# Fitting a minibinder to gamma-glutamylcyclotransferase

This site on gamma-glutamylcyclotransferase from Thalassolituus poses a mixed chemical problem. Aromatic rings and prolines lie near charged side chains and exposed backbone, much of it in loops. A binder has to cover the greasy surfaces while compensating any polar group it takes away from water.

Our candidate is a helical minibinder of 88 residues. None of these binders has been made or tested, so every structure and binding effect is computed.

Target sequence: MNDWLFVYGTLQQHWLADESKWPATADKKALRQLRRALQQQARWCGPAQIRGRLYRVAHYPGLICDPRGDWINGDLYALRQPQTLLPLLDAYEECSPAFPQPHEYQRVRCPVQVMAENGQRTLTRRAWVYRYNRSVAGLELLAGY

Starting binder: MTPEEVRELYDMQRRLRILLEHRSAGVNIPLEEAKRELAKGIAVFEKILGILEREGFDKASPAVLKVFGELLAHVIVVAKELKEEEEQ

A script chooses each mutant's edits and applies them to the best design so far. Residues belong to the binder unless marked as the target's.

## Helix 1 and the target's loops

Near the start of helix 1, V6 and R7 rest on target P100, and R7 also meets target P102 and hydrogen-bonds to the backbone of target Q101. On helix 3, A73 grazes target T25. Does V6T/R7Y/A73T do anything to binding at all?

Prediction: Yes, it weakens it greatly, and no reliable bound pose emerges. Disturbed packing along the proline loop is one possible cause.

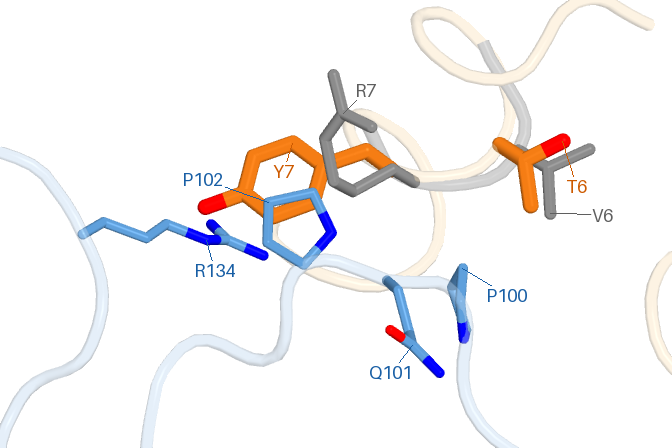
R7Y and V6T overlaid on the earlier pose near target P100, Q101 and P102, with old side chains gray, new ones orange and target residues blue. Throughout, dashed lines are the polar contacts of just the one model drawn; the text counts only contacts that most of the models share.

Farther along helix 1, R14 forms salt bridges with target E93 and E104, and I18 lies against target H59 and Y60. E21 touches target W15 and P23 and hydrogen-bonds to target Y92. Does R14H/I18L/E21L weaken or strengthen the association?

Prediction: Weakens it severely, with no convincing fit. Histidine is shorter than arginine and mostly neutral, so lost salt bridges probably contribute.

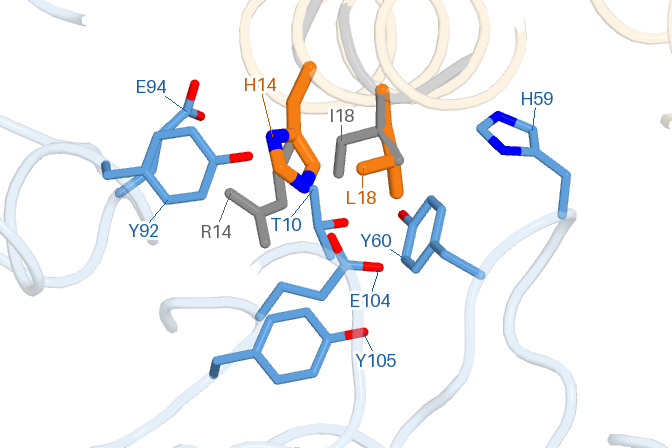
R14H and I18L overlaid on the earlier pose near target H59, Y60 and E104.

Beside E21, L19 leans on target H59 and L20 on target P23. Is L19A/L20R/E21D a gain-of-affinity mutant?

Prediction: No, affinity falls sharply, and the binder's placement becomes uncertain. Shrinking one leucine and replacing the other with a charge may spoil their packing against these rings.

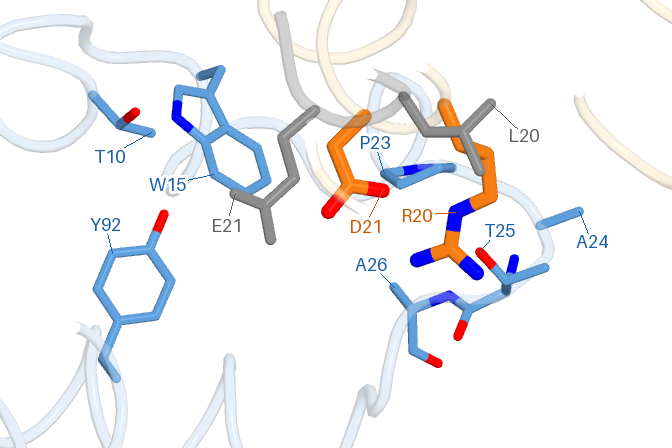
E21D and L20R overlaid on the earlier pose near target W15, P23 and Y92.

R14 pairs with the target's glutamates, A25 touches target W15, and I29, in the loop after helix 1, touches target H59. Does R14G/A25L/I29K affect binding?

Prediction: Yes, binding is far weaker, without a dependable pose. Glycine is a likely culprit, since it removes the charge and tends to destabilize helices.

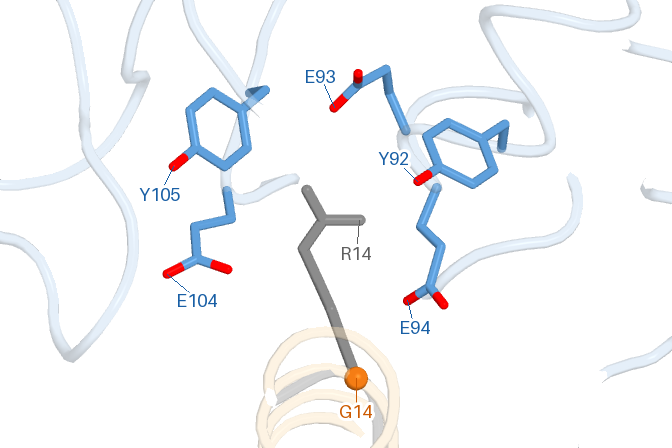
R14G overlaid on the earlier pose near target E93, E94 and E104.

E21 sits among target W15, P23 and Y92, while A73 just reaches target T25. Does E21I/A73H weaken or strengthen the association?

Prediction: Weakens it greatly, leaving no clear docking position. Branched isoleucine may fit poorly where flexible glutamate lay, or histidine may crowd the edge of the interface.

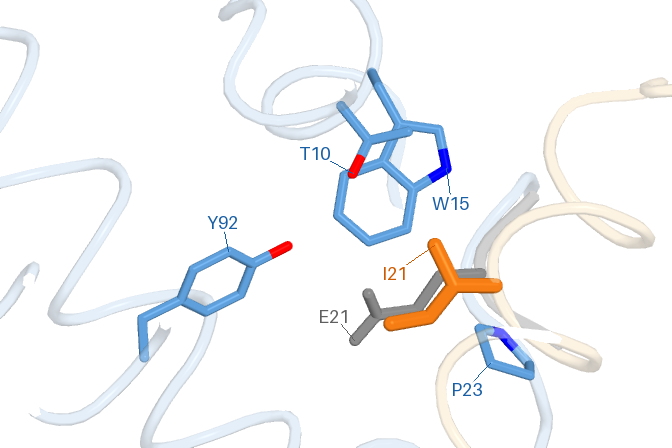
E21I with target T10, W15, P23 and Y92.

H22, late in helix 1, rests on target Y60 and hydrogen-bonds to target T10 and the backbone of target H59. On helix 3, A73 skims the target and V75 makes no lasting contact. Does H22Y/A73E/V75I gain affinity?

Prediction: No, it loses a great deal. With no trustworthy pose to inspect, the larger ring cannot be separated from the helix 3 edits.

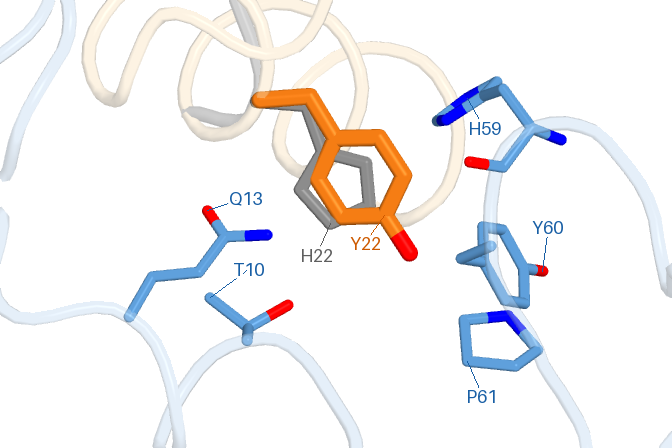
H22Y overlaid on the earlier pose near target T10, H59 and Y60.

V6 covers target P100, and A73 brushes target T25. Does V6R/A73E do anything to binding?

Prediction: Yes, it weakens it drastically, and the pose is unresolved. Both edits put long, charged groups where small nonpolar ones sat, perhaps without partners to compensate.

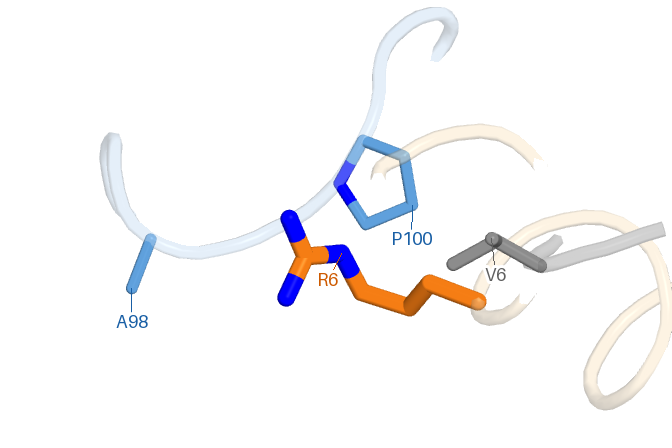
V6R with target A98 and P100.

## Around target H59 and Y60

I18 rests on target H59 and Y60, and S24, near the end of helix 1, hydrogen-bonds to the backbone of target K21. Does I18R/S24A weaken or strengthen the association?

Prediction: Strengthens it, making this the best design so far. R18 lies against target Y60 and Y105 and forms a salt bridge with target E93, while A24 trades the hydrogen bond for contact with target P23. Arginine plausibly suits a spot where rings border acids, though either edit could contribute. Both carry forward.

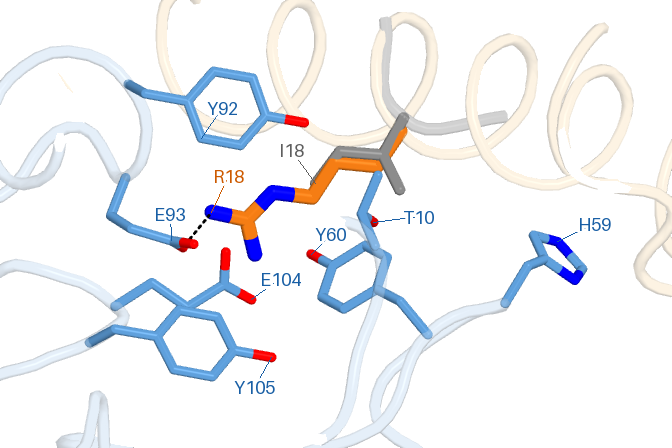
I18R with target Y60, E93, E104 and Y105.

On helix 2, E33 and E37 both touch target H59, while A73 still skims target T25. Is E33A/E37F/A73E a gain-of-affinity mutant?

Prediction: No, it reduces affinity. F37 meets target A58 and H59, but A33 loses contact and E73 adds little. H22 also loses its hydrogen bonds to the target, which may outweigh the new packing.

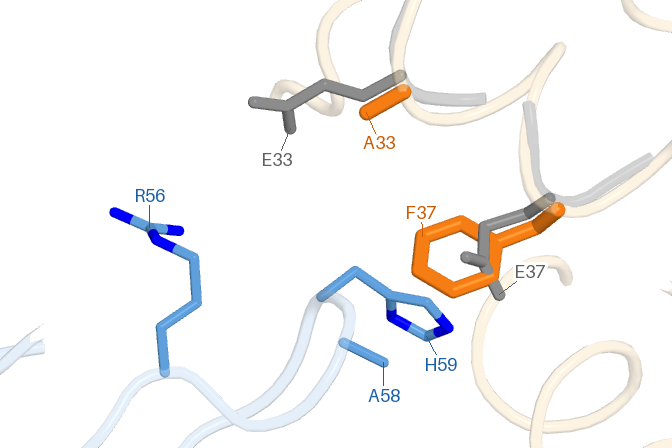
E37F and E33A with target R56, A58 and H59.

R7 holds the target's proline loop, L19 touches target H59, and E21 contacts target W15 and Y92. Does R7M/L19A/E21D change binding at all?

Prediction: Yes, it becomes much weaker, with no settled pose. L19A and E21D have now failed together twice, suggesting that side-chain reach matters here, though neither is tested alone.

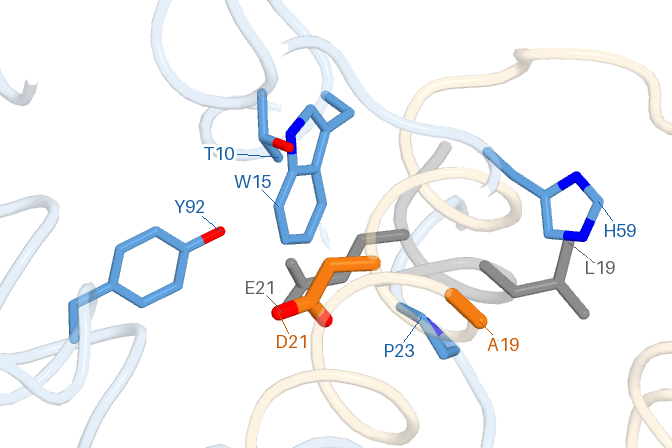
E21D and L19A overlaid on the earlier pose near target W15, H59 and Y92.

At the end of helix 1, H22 hydrogen-bonds to target T10 and H59, A24 touches target P23, and A25 meets target Q13 and W15. Does H22Y/A24S/A25M weaken or strengthen the association?

Prediction: Strengthens it, and all three edits enter the best design so far. Y22 spreads across target G9, T10, Y60, P61 and Y145 and hydrogen-bonds to the backbone of target T10. The restored S24 bonds to target W15 and the backbone of target K21, while M25 covers target T10 and W15.

Fuller packing seems to outweigh E21 losing its hydrogen bond to target Y92. H22Y also appeared in a failed mutant, so its companion edits or the surrounding sequence evidently matter.

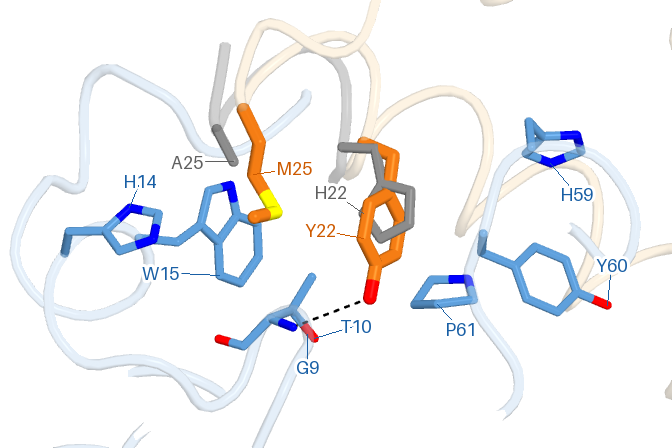
H22Y and A25M with target G9, T10, W15, Y60 and P61.

## The charged face of helix 1

D11 forms a salt bridge with target R134, M25 covers target T10 and W15, and E37 grazes target A58 and H59. Does D11E/M25L/E37L gain affinity?

Prediction: No, affinity drops steeply. E11 keeps the salt bridge, L25 keeps target W15 but loses target T10, and L37 remains marginal. These modest changes do not explain so large a loss.

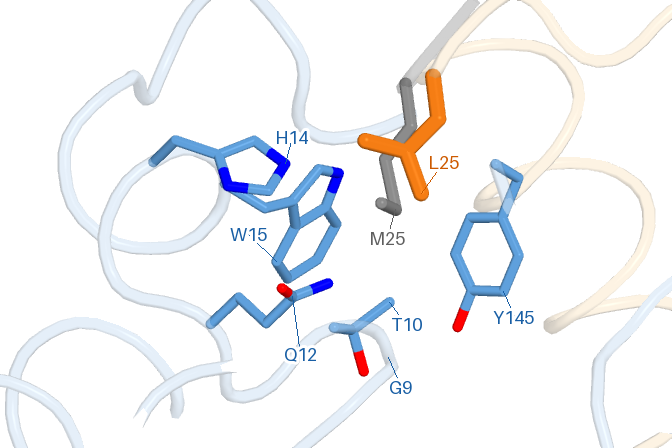
M25L with target T10, H14 and W15.

R18 now pairs with target E93 and E104, Y22 fills the space around target T10 and Y60, and M25 lies on target W15. Does R18I/Y22L/M25A do anything to binding?

Prediction: Yes, it weakens it greatly, and no credible complex forms. Removing a charge and shrinking two packing residues probably costs too much at once.

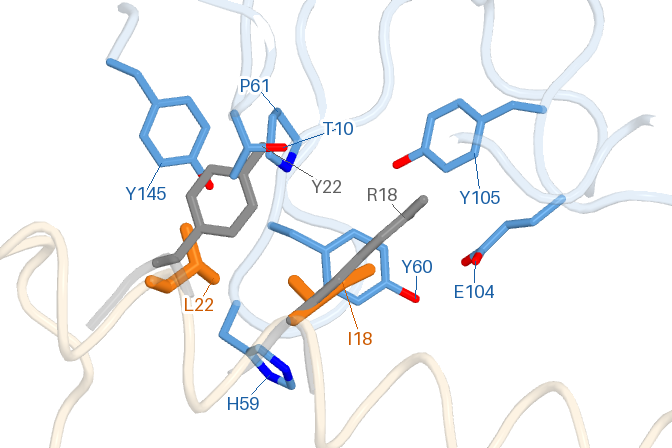
Y22L and R18I overlaid on the earlier pose near target T10, Y60 and E104.

D11 pairs with target R134, R17 with target E94, and R18 with target E93 and E104. Does D11Q/R17N/R18D weaken or strengthen the association?

Prediction: Weakens it severely, leaving the pose in doubt. Neutral amides cannot form salt bridges, and the target's glutamates probably repel D18.

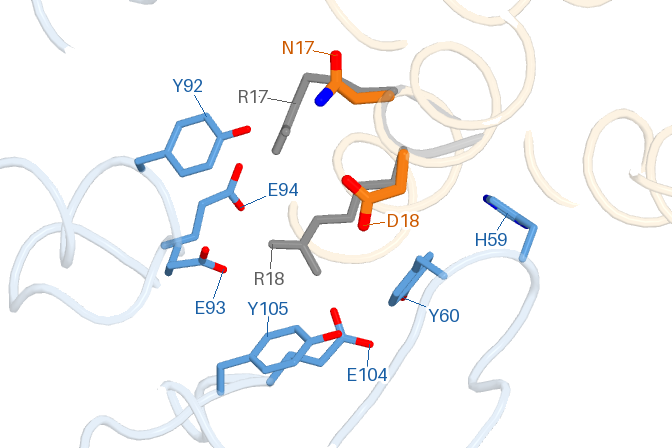
R18D and R17N overlaid on the earlier pose near target E93, E94 and E104.

R14 bridges target E94 and E104, sitting between the salt bridges of D11 and R18. Is D11E/R14N/R18N a gain-of-affinity mutant?

Prediction: No, affinity is far lower, with no reliable placement. Short, neutral asparagines likely leave the acidic patch short of partners.

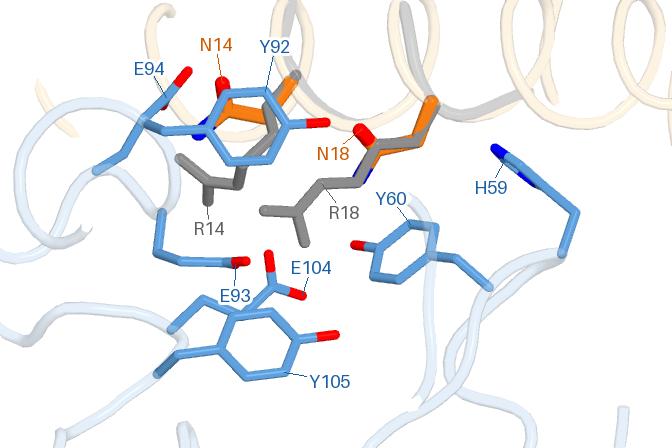
R18N and R14N overlaid on the earlier pose near target E93, E94 and E104.

Besides its salt bridges, R18 contacts target Y60 and Y105. On helix 3, H74 hydrogen-bonds to target T25. Does R18S/H74Q affect binding?

Prediction: Yes, it weakens it greatly. S18 retains only target Y60, and Q74 touches target T25 without the hydrogen bond. The loss of polar contacts at either position could be responsible.

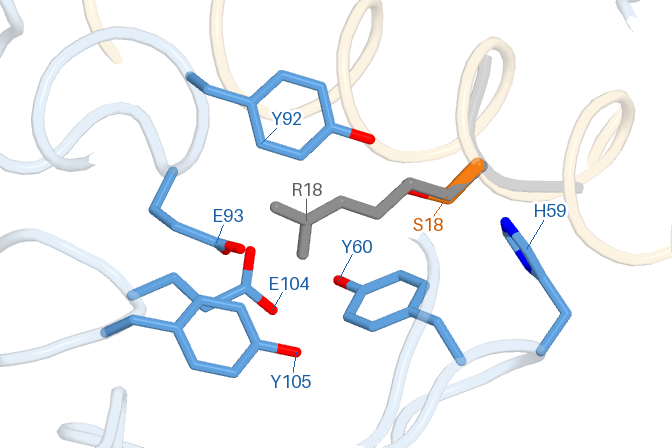
R18S with target Y60, E93, E104 and Y105.

## The end of helix 1 and its loop

R18 spans the target's tyrosines and glutamates, V27 in the loop touches target Y145, and E53 on helix 2 has no regular target partner. Does R18H/V27W/E53K weaken or strengthen the association?

Prediction: Strengthens it, so the best design so far takes all three edits. W27 reaches target H59, Y60, P61, L142 and Y145. H18 keeps target Y60 but gives up the salt bridges, and K53 stays out of contact. Tryptophan's broad ring probably repays that loss by covering a largely nonpolar patch, although no mutant isolates it.

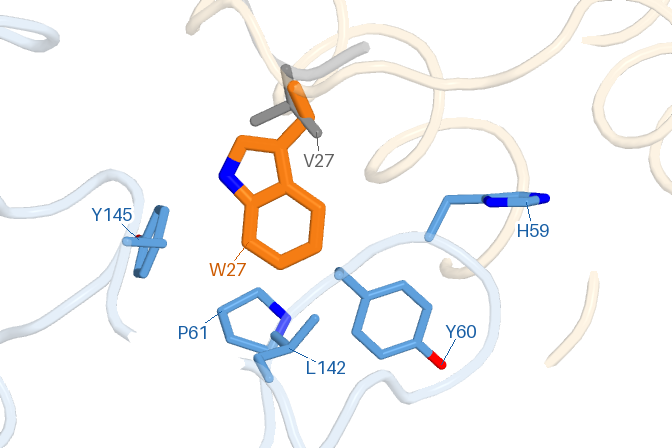
V27W with target H59, Y60, P61, L142 and Y145.

S24 hydrogen-bonds to target W15 and K21, M25 rests on target W15, and W27 covers the patch around target P61. Does S24A/M25A/W27V gain affinity?

Prediction: No, it loses heavily. A24 touches target P23 without those hydrogen bonds, A25 still meets target W15, and V27 reaches only target Y145. E21 regains its bond to target Y92, apparently too little to offset the lost coverage.

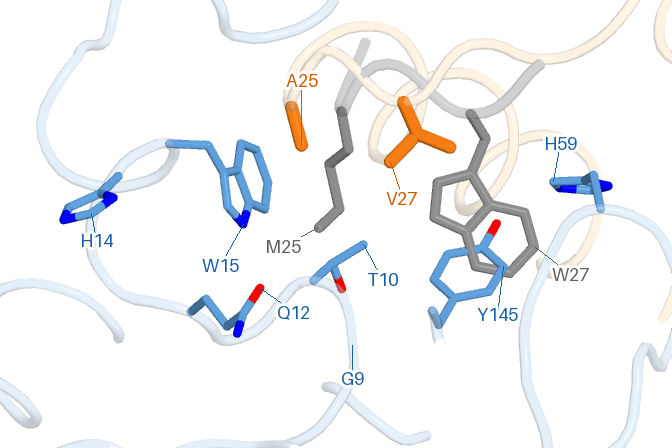
W27V and M25A with target W15, H59 and Y145.

M25 sits on target W15 and W27 spans target H59 to Y145, whereas V78 on helix 3 has no stable target contact. Does M25A/W27I/V78L do anything to binding at all?

Prediction: Yes, it makes it far weaker. A25 shifts to target K21, I27 scarcely reaches target Y145, and L78 gains no partner. S24 is intact this time, which suggests that size and shape at positions 25 and 27 matter beyond greasiness alone.

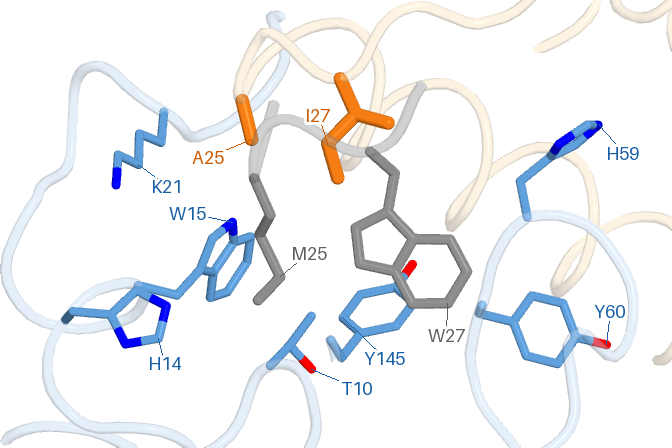
W27I and M25A with target W15, K21, Y60 and Y145.

## The whole interface

The best design overall carries I18H/H22Y/A25M/V27W/E53K relative to the start, and it is predicted to bind far better, with a confidently modelled interface.

Final binder: MTPEEVRELYDMQRRLRHLLEYRSMGWNIPLEEAKRELAKGIAVFEKILGILKREGFDKASPAVLKVFGELLAHVIVVAKELKEEEEQ

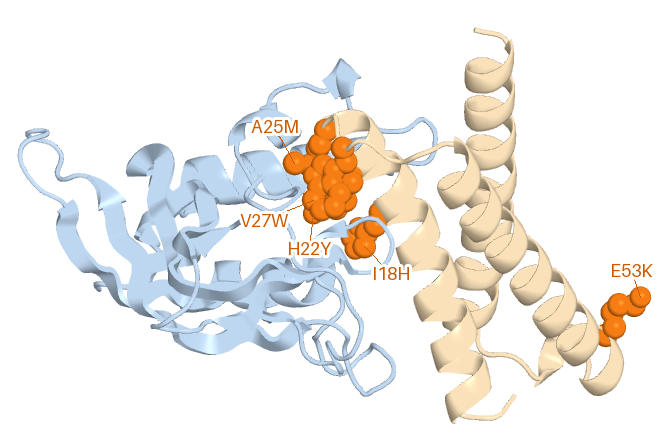
The final complex, with the target pale blue, the binder pale orange and side chains that differ from the start as orange spheres.

Because every mutant combines edits, the preferences of single positions are inferences. The predictions favor large side chains where helix 1 ends: tyrosine at 22 against target T10, Y60 and P61, methionine at 25 on target W15, and tryptophan at 27 reaching target L142 and Y145. Serine at 24 adds hydrogen bonds, although alanine appears in one improved mutant.

Along the middle of the helix, they favor complementary charges, with D11 facing target R134 and with R14 and R17 facing the target's glutamates. Position 18 does well as arginine, or as histidine on target Y60 when W27 is present. At the edges, they favor keeping V6, R7 and Y10 on the proline loop, L19 on target H59, L20 and E21 on target P23, and H74 on target T25.

The predictions disfavor stripping positive charge from the face that meets the glutamates without adding packing elsewhere, and shrinking the residues at 22, 25 and 27. Every mutant that replaces R14 or E21, or enlarges A73, is also predicted to bind more weakly.